Client: My target is an NAD(P)H-dependent oxidoreductase from a Verrucomicrobiae bacterium.

Target sequence: MNQPKLIAFSGSTRAGSYNQAILNVVSNAAESAGATVDRVNLKDFPMPIFDQDLEASEGLPASVKALKERFAKADGFLIASPEYNSAFTPLMKNVIDWCSRAETEDEPSLSVYSGKSTLLIAASPGGLGGIRGLYALRSVFQNISVTVFPSMIAVGSAYQLVDESGTVTDEKWKGRLEKLATDYVDFAGRLKG

Starting binder: SEEEKREARRKEFTEAFKEVLRLGGDVDHIGSPETEEFLRELIEMDILTEEEKEALRRALERM

Co-folded model of the target and the binder:
Amino acid sequence: MNQPKLIAFSGSTRAGSYNQAILNVVSNAAESAGATVDRVNLKDFPMPIFDQDLEASEGLPASVKALKERFAKADGFLIASPEYNSAFTPLMKNVIDWCSRAETEDEPSLSVYSGKSTLLIAASPGGLGGIRGLYALRSVFQNISVTVFPSMIAVGSAYQLVDESGTVTDEKWKGRLEKLATDYVDFAGRLKG
Amino acid sequence: SEEEKREARRKEFTEAFKEVLRLGGDVDHIGSPETEEFLRELIEMDILTEEEKEALRRALERM
């Protein structure tokens, strides 16, 4: 059985976020299910807003090259993505766009995305839990050759789920997140090749 | 009050359920700690179509 290598990050770097809290649960469960999880904080990879003139004059930023190397090693993604204005965050889209760019003439198109999979989750204080953002993000990944795991969870009223310390305290929902992660690890392991 | 806050959450849940259906999505993709409770309440309230009630019943069965 192939154990997948996963890379995990939140679409927001805000400390103590609900999305980071549920990402921790999913990442821990994925490891317990046999995956290796590379946990990334996107603030460690500062990059400018994608700009084709900048790319033409300076090439890819060093942070983008470093993050692409991390993506290249992974079989799939674990992403907790907040919803900004019914869509993904600017940070999320910018990372996706920069990491889609080839570093050299010989780099295959979409090399760090093609053939990979992703699990998408979200949490928010609102009733929709970020689901609109997940659907928008799903469309982006599908169009760049990433298989989106059909099960996903957008958790609403997240203040009922996560305590002051950033710990998910609702055992029923913790169990649902853990099962989702386990199912995704199995899926990603089967897809690996 | 706590009762008013709960009712606001129930209304938000109802709107979230309808929005997911409008988007052609899966109601299993959304939830909250109170989802099961709110699903049972919505099935009993005569404010949904029979198709919407059946979607709720299926979602509840999977919990």

Consultant: Every structure and binding outcome here is a prediction, with no measurement behind it.

Client: So if I introduce A16S/I30V into the binder, does binding go down?

Consultant: Yes, it is predicted to drop. Ser16, in the first helix, still meets target Leu128, while Val30, in the loop, keeps target Ile131 and adds Leu128. However, binder Val20 trades Ile131 for target Arg132. A polar serine and a smaller valine may cover this hydrophobic patch less well.

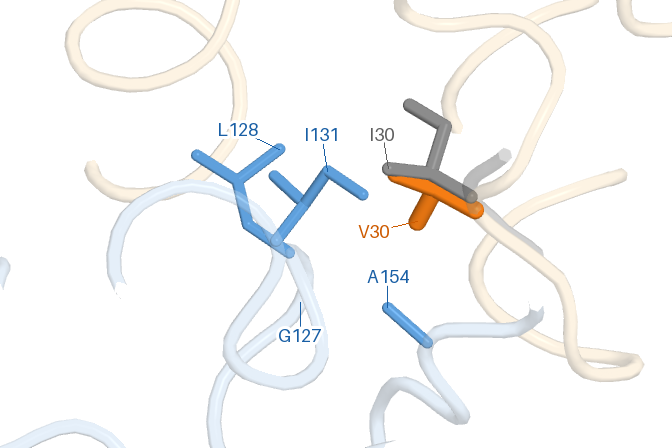
I30V beside target Leu128 and Ile131, with the old side chain gray, the new one orange and target residues blue. Only one of the repeated predictions is pictured each time, with dashes for its possible hydrogen bonds; the text follows the consensus of the predictions, so the two can differ.

Client: Rate A16V/E19L/S32T/E34D: helps, hurts, or neutral?

Consultant: Hurts badly, with no reliable binding mode predicted. In the parent, still the starting design, Ala16 and Glu19 rest against target Leu128, Ser32 against target Gly156, and Glu34 hydrogen-bonds to target Gln160. Branching at 16 or 32 might crowd the fit, but no single change can be blamed.

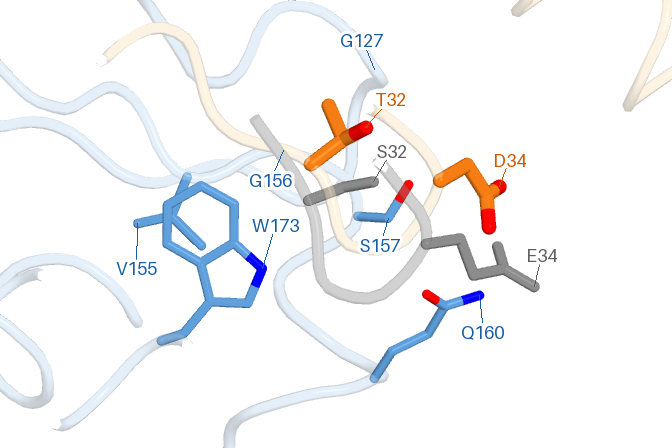
S32T/E34D with target Gly156, Gln160 and Trp173.

Client: How does E12L/L23T/D26S/S32D look for binding?

Consultant: Very poor; predicted binding deteriorates until no convincing complex forms. The parent's Leu23 and Asp26 both engage target Tyr135, Ser32's backbone bonds to target Trp173, and Glu12 only grazes the target. Threonine may cover the tyrosine ring less well, though the cause remains open.

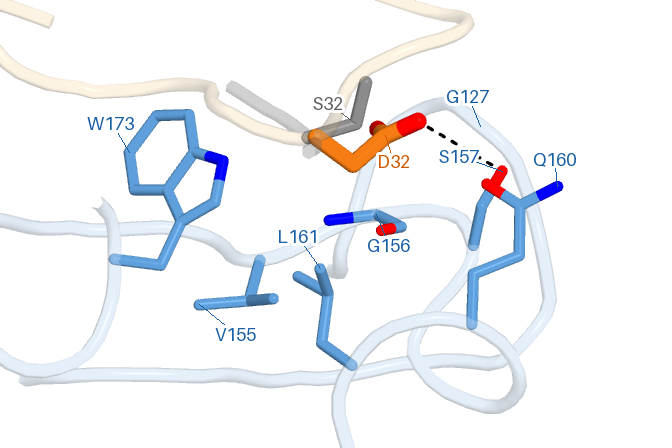
S32D with target Gly156, Ser157 and Trp173.

Client: If I introduce E19L/H29Q/G31A/L42A, does binding go down?

Consultant: No, the prediction goes up, making this the parent. Like the histidine, Gln29 hydrogen-bonds to target Tyr135 and the backbones of Pro150 and Ala154. Ala31 retains glycine's backbone bonds to target Ala154 and Gly156 and adds packing against Trp173, plausibly a good use for a methyl group. Leu19 only brushes the target, and Ala42 makes no lasting contact. Binder Glu12 also gains a salt bridge to target Arg132. The changes share the credit.

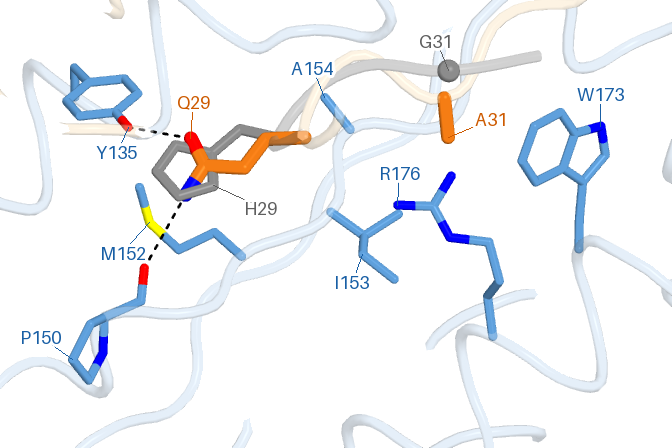
H29Q/G31A with target Tyr135, Pro150, Ala154 and Trp173.

Client: Rate E12D/A16I/L19A/E34F.

Consultant: Hurts severely; the model finds no dependable placement. The shorter Asp12 may miss the parent's bridge to target Arg132, and isoleucine may be too bulky where Ala16 meets target Leu128. Binder Leu19 and Glu34 make only glancing contacts in the parent.

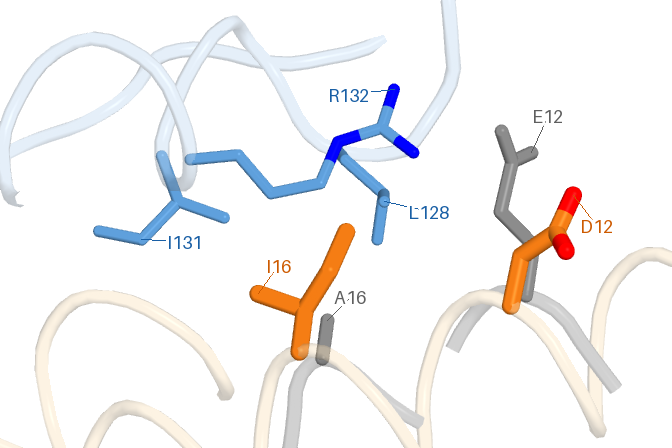
A16I/E12D overlaid on the parent's pose, near target Leu128, Ile131 and Arg132.

Client: How does D26E/I30L look?

Consultant: Poor, with a large predicted decline. Leu30 touches target Leu128 and Ile131 just as isoleucine does, while Glu26 loses aspartate's faint contact with target Tyr135. Binder Gln29 also loses its bond to the backbone of target Pro150. These conservative changes may distort the loop, although the contacts hardly explain so large a fall.

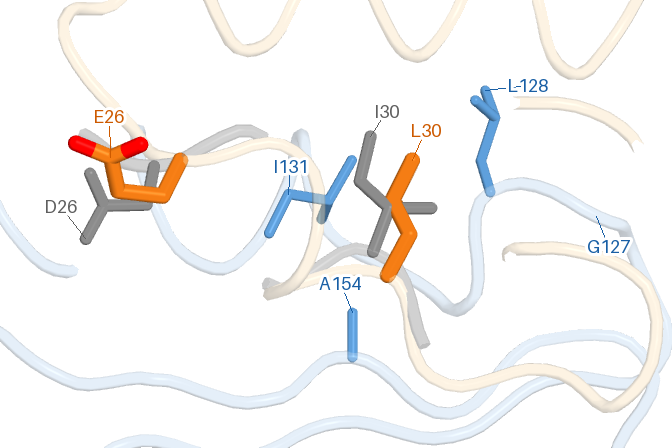
I30L/D26E with target Leu128, Ile131 and Ala154.

Client: If I introduce E12D/V20T/S32R/P33Q, does binding go down?

Consultant: Yes, steeply in the prediction, which yields no credible complex. In the parent, Glu12 pairs with target Arg132, Val20 lies against target Tyr135, Ser32 bonds to the backbone of target Gly127, and Pro33 touches target Ser157. Arginine may not fit serine's space, and replacing proline could loosen the loop.

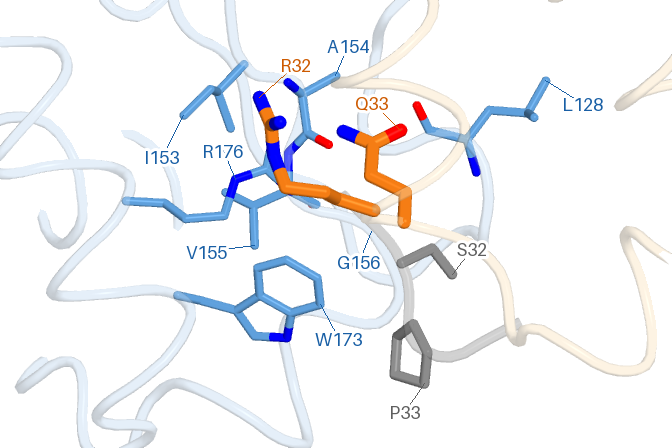
P33Q/S32R overlaid on the parent's pose, near target Val155, Gly156 and Trp173.

Client: Rate Q29I/S32D.

Consultant: Hurts greatly, leaving the predicted placement unresolved. Isoleucine cannot make Gln29's side-chain hydrogen bonds to target Tyr135 and Pro150, a plausible cost. Aspartate also brings a charge where Ser32 meets target Gly127 and Gly156, and this variant cannot separate the effects.

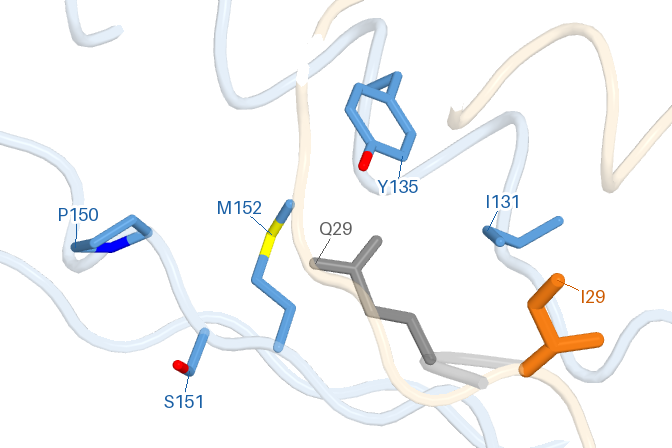
Q29I with target Tyr135, Pro150 and Met152.

Client: How does G25W/A31Q look?

Consultant: Poor; predicted binding deteriorates sharply. Where the loop's Gly25 skims target Tyr135, tryptophan spreads over Ile131, Arg132 and Tyr135. Gln31 keeps alanine's backbone bonds and reaches target Ile153 and Arg176. But the binder shifts, and its Glu12 and Phe13 leave target Leu128, with the bridge to Arg132 also broken. The added bulk seems to displace the first helix.

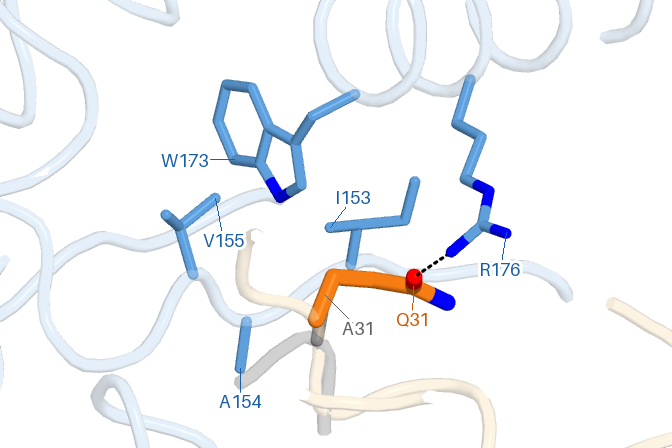
A31Q with target Ile153, Trp173 and Arg176.

Client: If I introduce L23E/S32D, does binding go down?

Consultant: No, it is expected to rise, and this becomes the parent. In the first helix, Glu23 preserves leucine's packing against target Tyr135 and adds a salt bridge to Arg138. Asp32 gives up serine's bond to target Gly127 but bonds to both the backbone and side chain of Ser157. Both carboxylates find suitable partners, so either could contribute. The earlier losses involving S32D therefore probably reflect its accompanying changes or context.

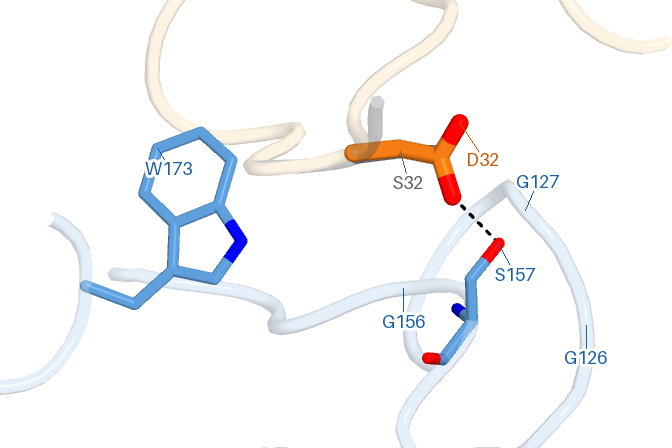
S32D with target Gly127, Gly156 and Ser157.

Client: Rate D28R/L39V.

Consultant: Helps, by prediction, so both carry into the parent. Arg28 makes the same backbone bond to target Arg176 as aspartate, and neither leucine nor valine at 39, in the second helix, steadily touches the target. The contacts don't explain the gain.

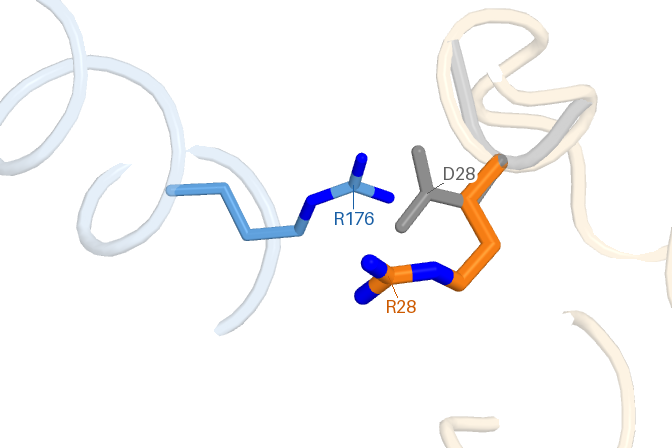
D28R with target Arg176.

Client: How does A16I/G25M/I30Y/P33L look?

Consultant: Very poor, with no trustworthy complex predicted. The parent's Ala16 and Ile30 both press on target Leu128, with Ile30 also against Ile131, while Gly25 and Pro33 sit at the fringe. Every replacement is larger, so crowding is a reasonable guess.

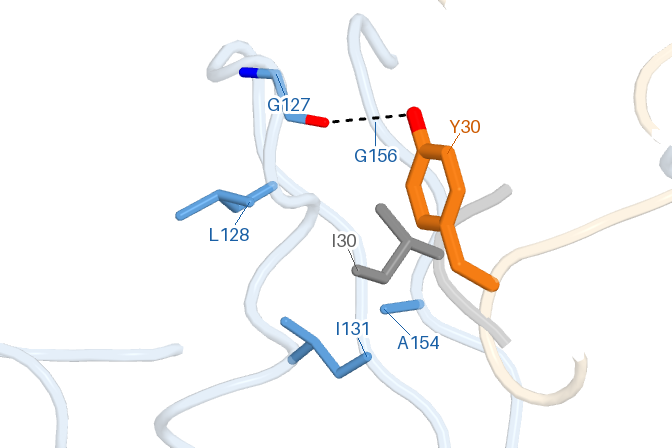
I30Y with target Leu128, Ile131 and Ala154.

Client: If I introduce R28K/Q29F/A31P/P33L, does binding go down?

Consultant: Yes, it is predicted to plunge, with no settled pose. Proline lacks the backbone NH available to Ala31 for pairing with the target around Ala154 and Gly156. Phenylalanine cannot reproduce Gln29's side-chain bonds to target Tyr135 and Pro150. Either seems likelier to matter than replacing Arg28, which binds through its backbone, or the peripheral Pro33.

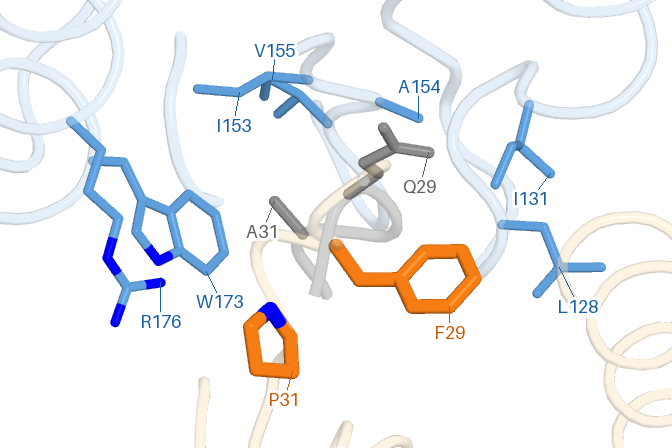
Q29F/A31P with target Ile131, Ala154 and Trp173.

Client: Rate A16S/G25S/R28L/D32E.

Consultant: Hurts heavily; the model cannot place the binder with confidence. Glutamate may overshoot Asp32's fit against target Ser157, and serine adds polarity where Ala16 meets target Leu128. The parent's Gly25 and Arg28 offer little side-chain contact, but replacing them could alter the loop's shape.

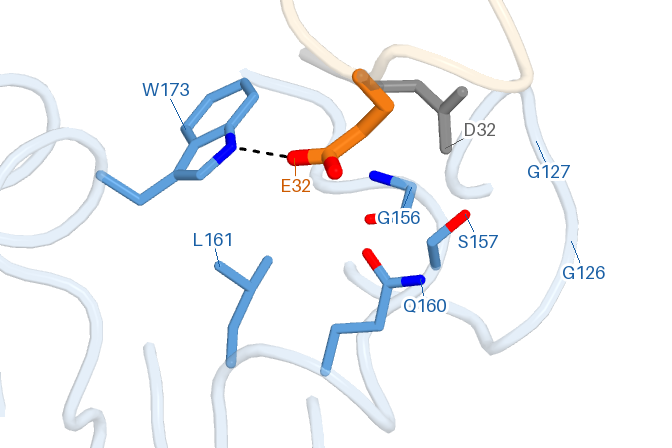
D32E with target Gly127, Gly156 and Ser157.

Client: How does E23K/Q29I/A31E/D32E look?

Consultant: Poor; predicted binding falls a long way. Lys23 stays against target Tyr135 but loses the bridge to Arg138, now facing a like charge. Ile29 gains hydrophobic contacts but forfeits the bonds to target Tyr135 and Pro150. Glu32 still bonds to target Ser157, though no longer to its backbone, and binder Val20 and Ile30 leave target Ile131. A new salt bridge from Glu31 to target Arg176 apparently cannot compensate.

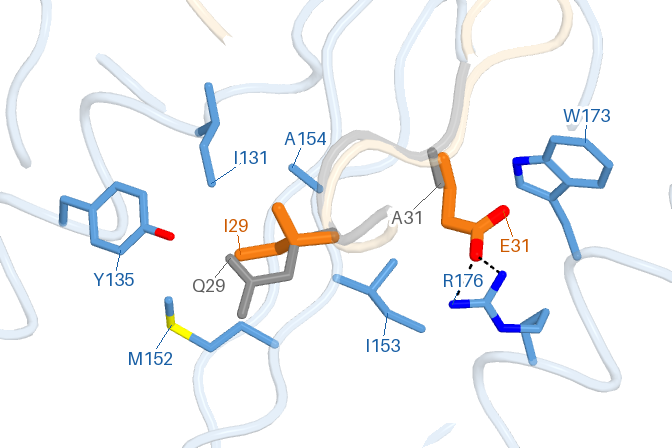
A31E/Q29I with target Tyr135, Met152, Trp173 and Arg176.

Client: Which design comes out best overall?

Consultant: The one combining E19L/H29Q/G31A/L42A, L23E/S32D and D28R/L39V. It is predicted to bind far better than the start, with a confidently modelled interface.

Final binder: SEEEKREARRKEFTEAFKLVLREGGDVRQIADPETEEFVREAIEMDILTEEEKEALRRALERM

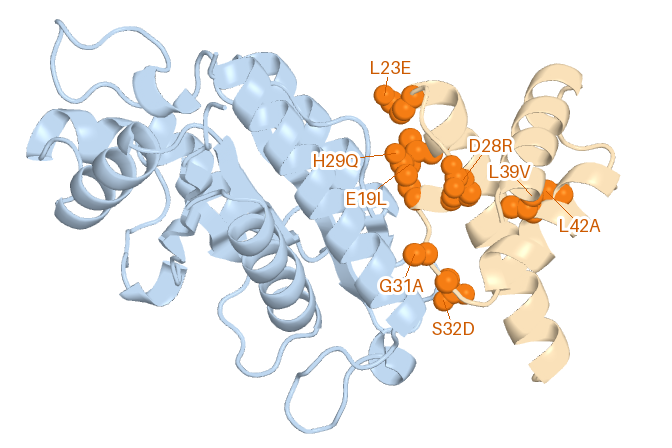
The whole final complex, with the target pale blue, the binder pale orange and side chains that differ from the start as orange spheres.

Client: What does this target want from a binder?

Consultant: The predictions favor a loop whose backbone, at binder positions 29 and 31, pairs with target Ala154 and Gly156. They favor a hydrogen-bonding side chain such as Gln29 for target Tyr135 and Pro150, a small Ala31 against target Trp173, and a short polar residue such as Asp32 beside target Ser157.

The hydrophobic patch of target Leu128 and Ile131 is best covered by binder Phe13, Ala16, Val20 and Ile30, with Glu12 also touching Leu128. Binder Glu23 supplies a negative charge for target Arg138 while lying against Tyr135.

The predictions disfavor variants that replace Ala16 or Ile30, put hydrophobic residues at 29, proline or long side chains at 31, long ones at 32, tryptophan at 25, or lysine at 23. Because the changes always come in groups, these are patterns rather than isolated effects. Extra contacts appear to be of little value when they disturb the loop's hydrogen bonds or pull the binder off the hydrophobic patch.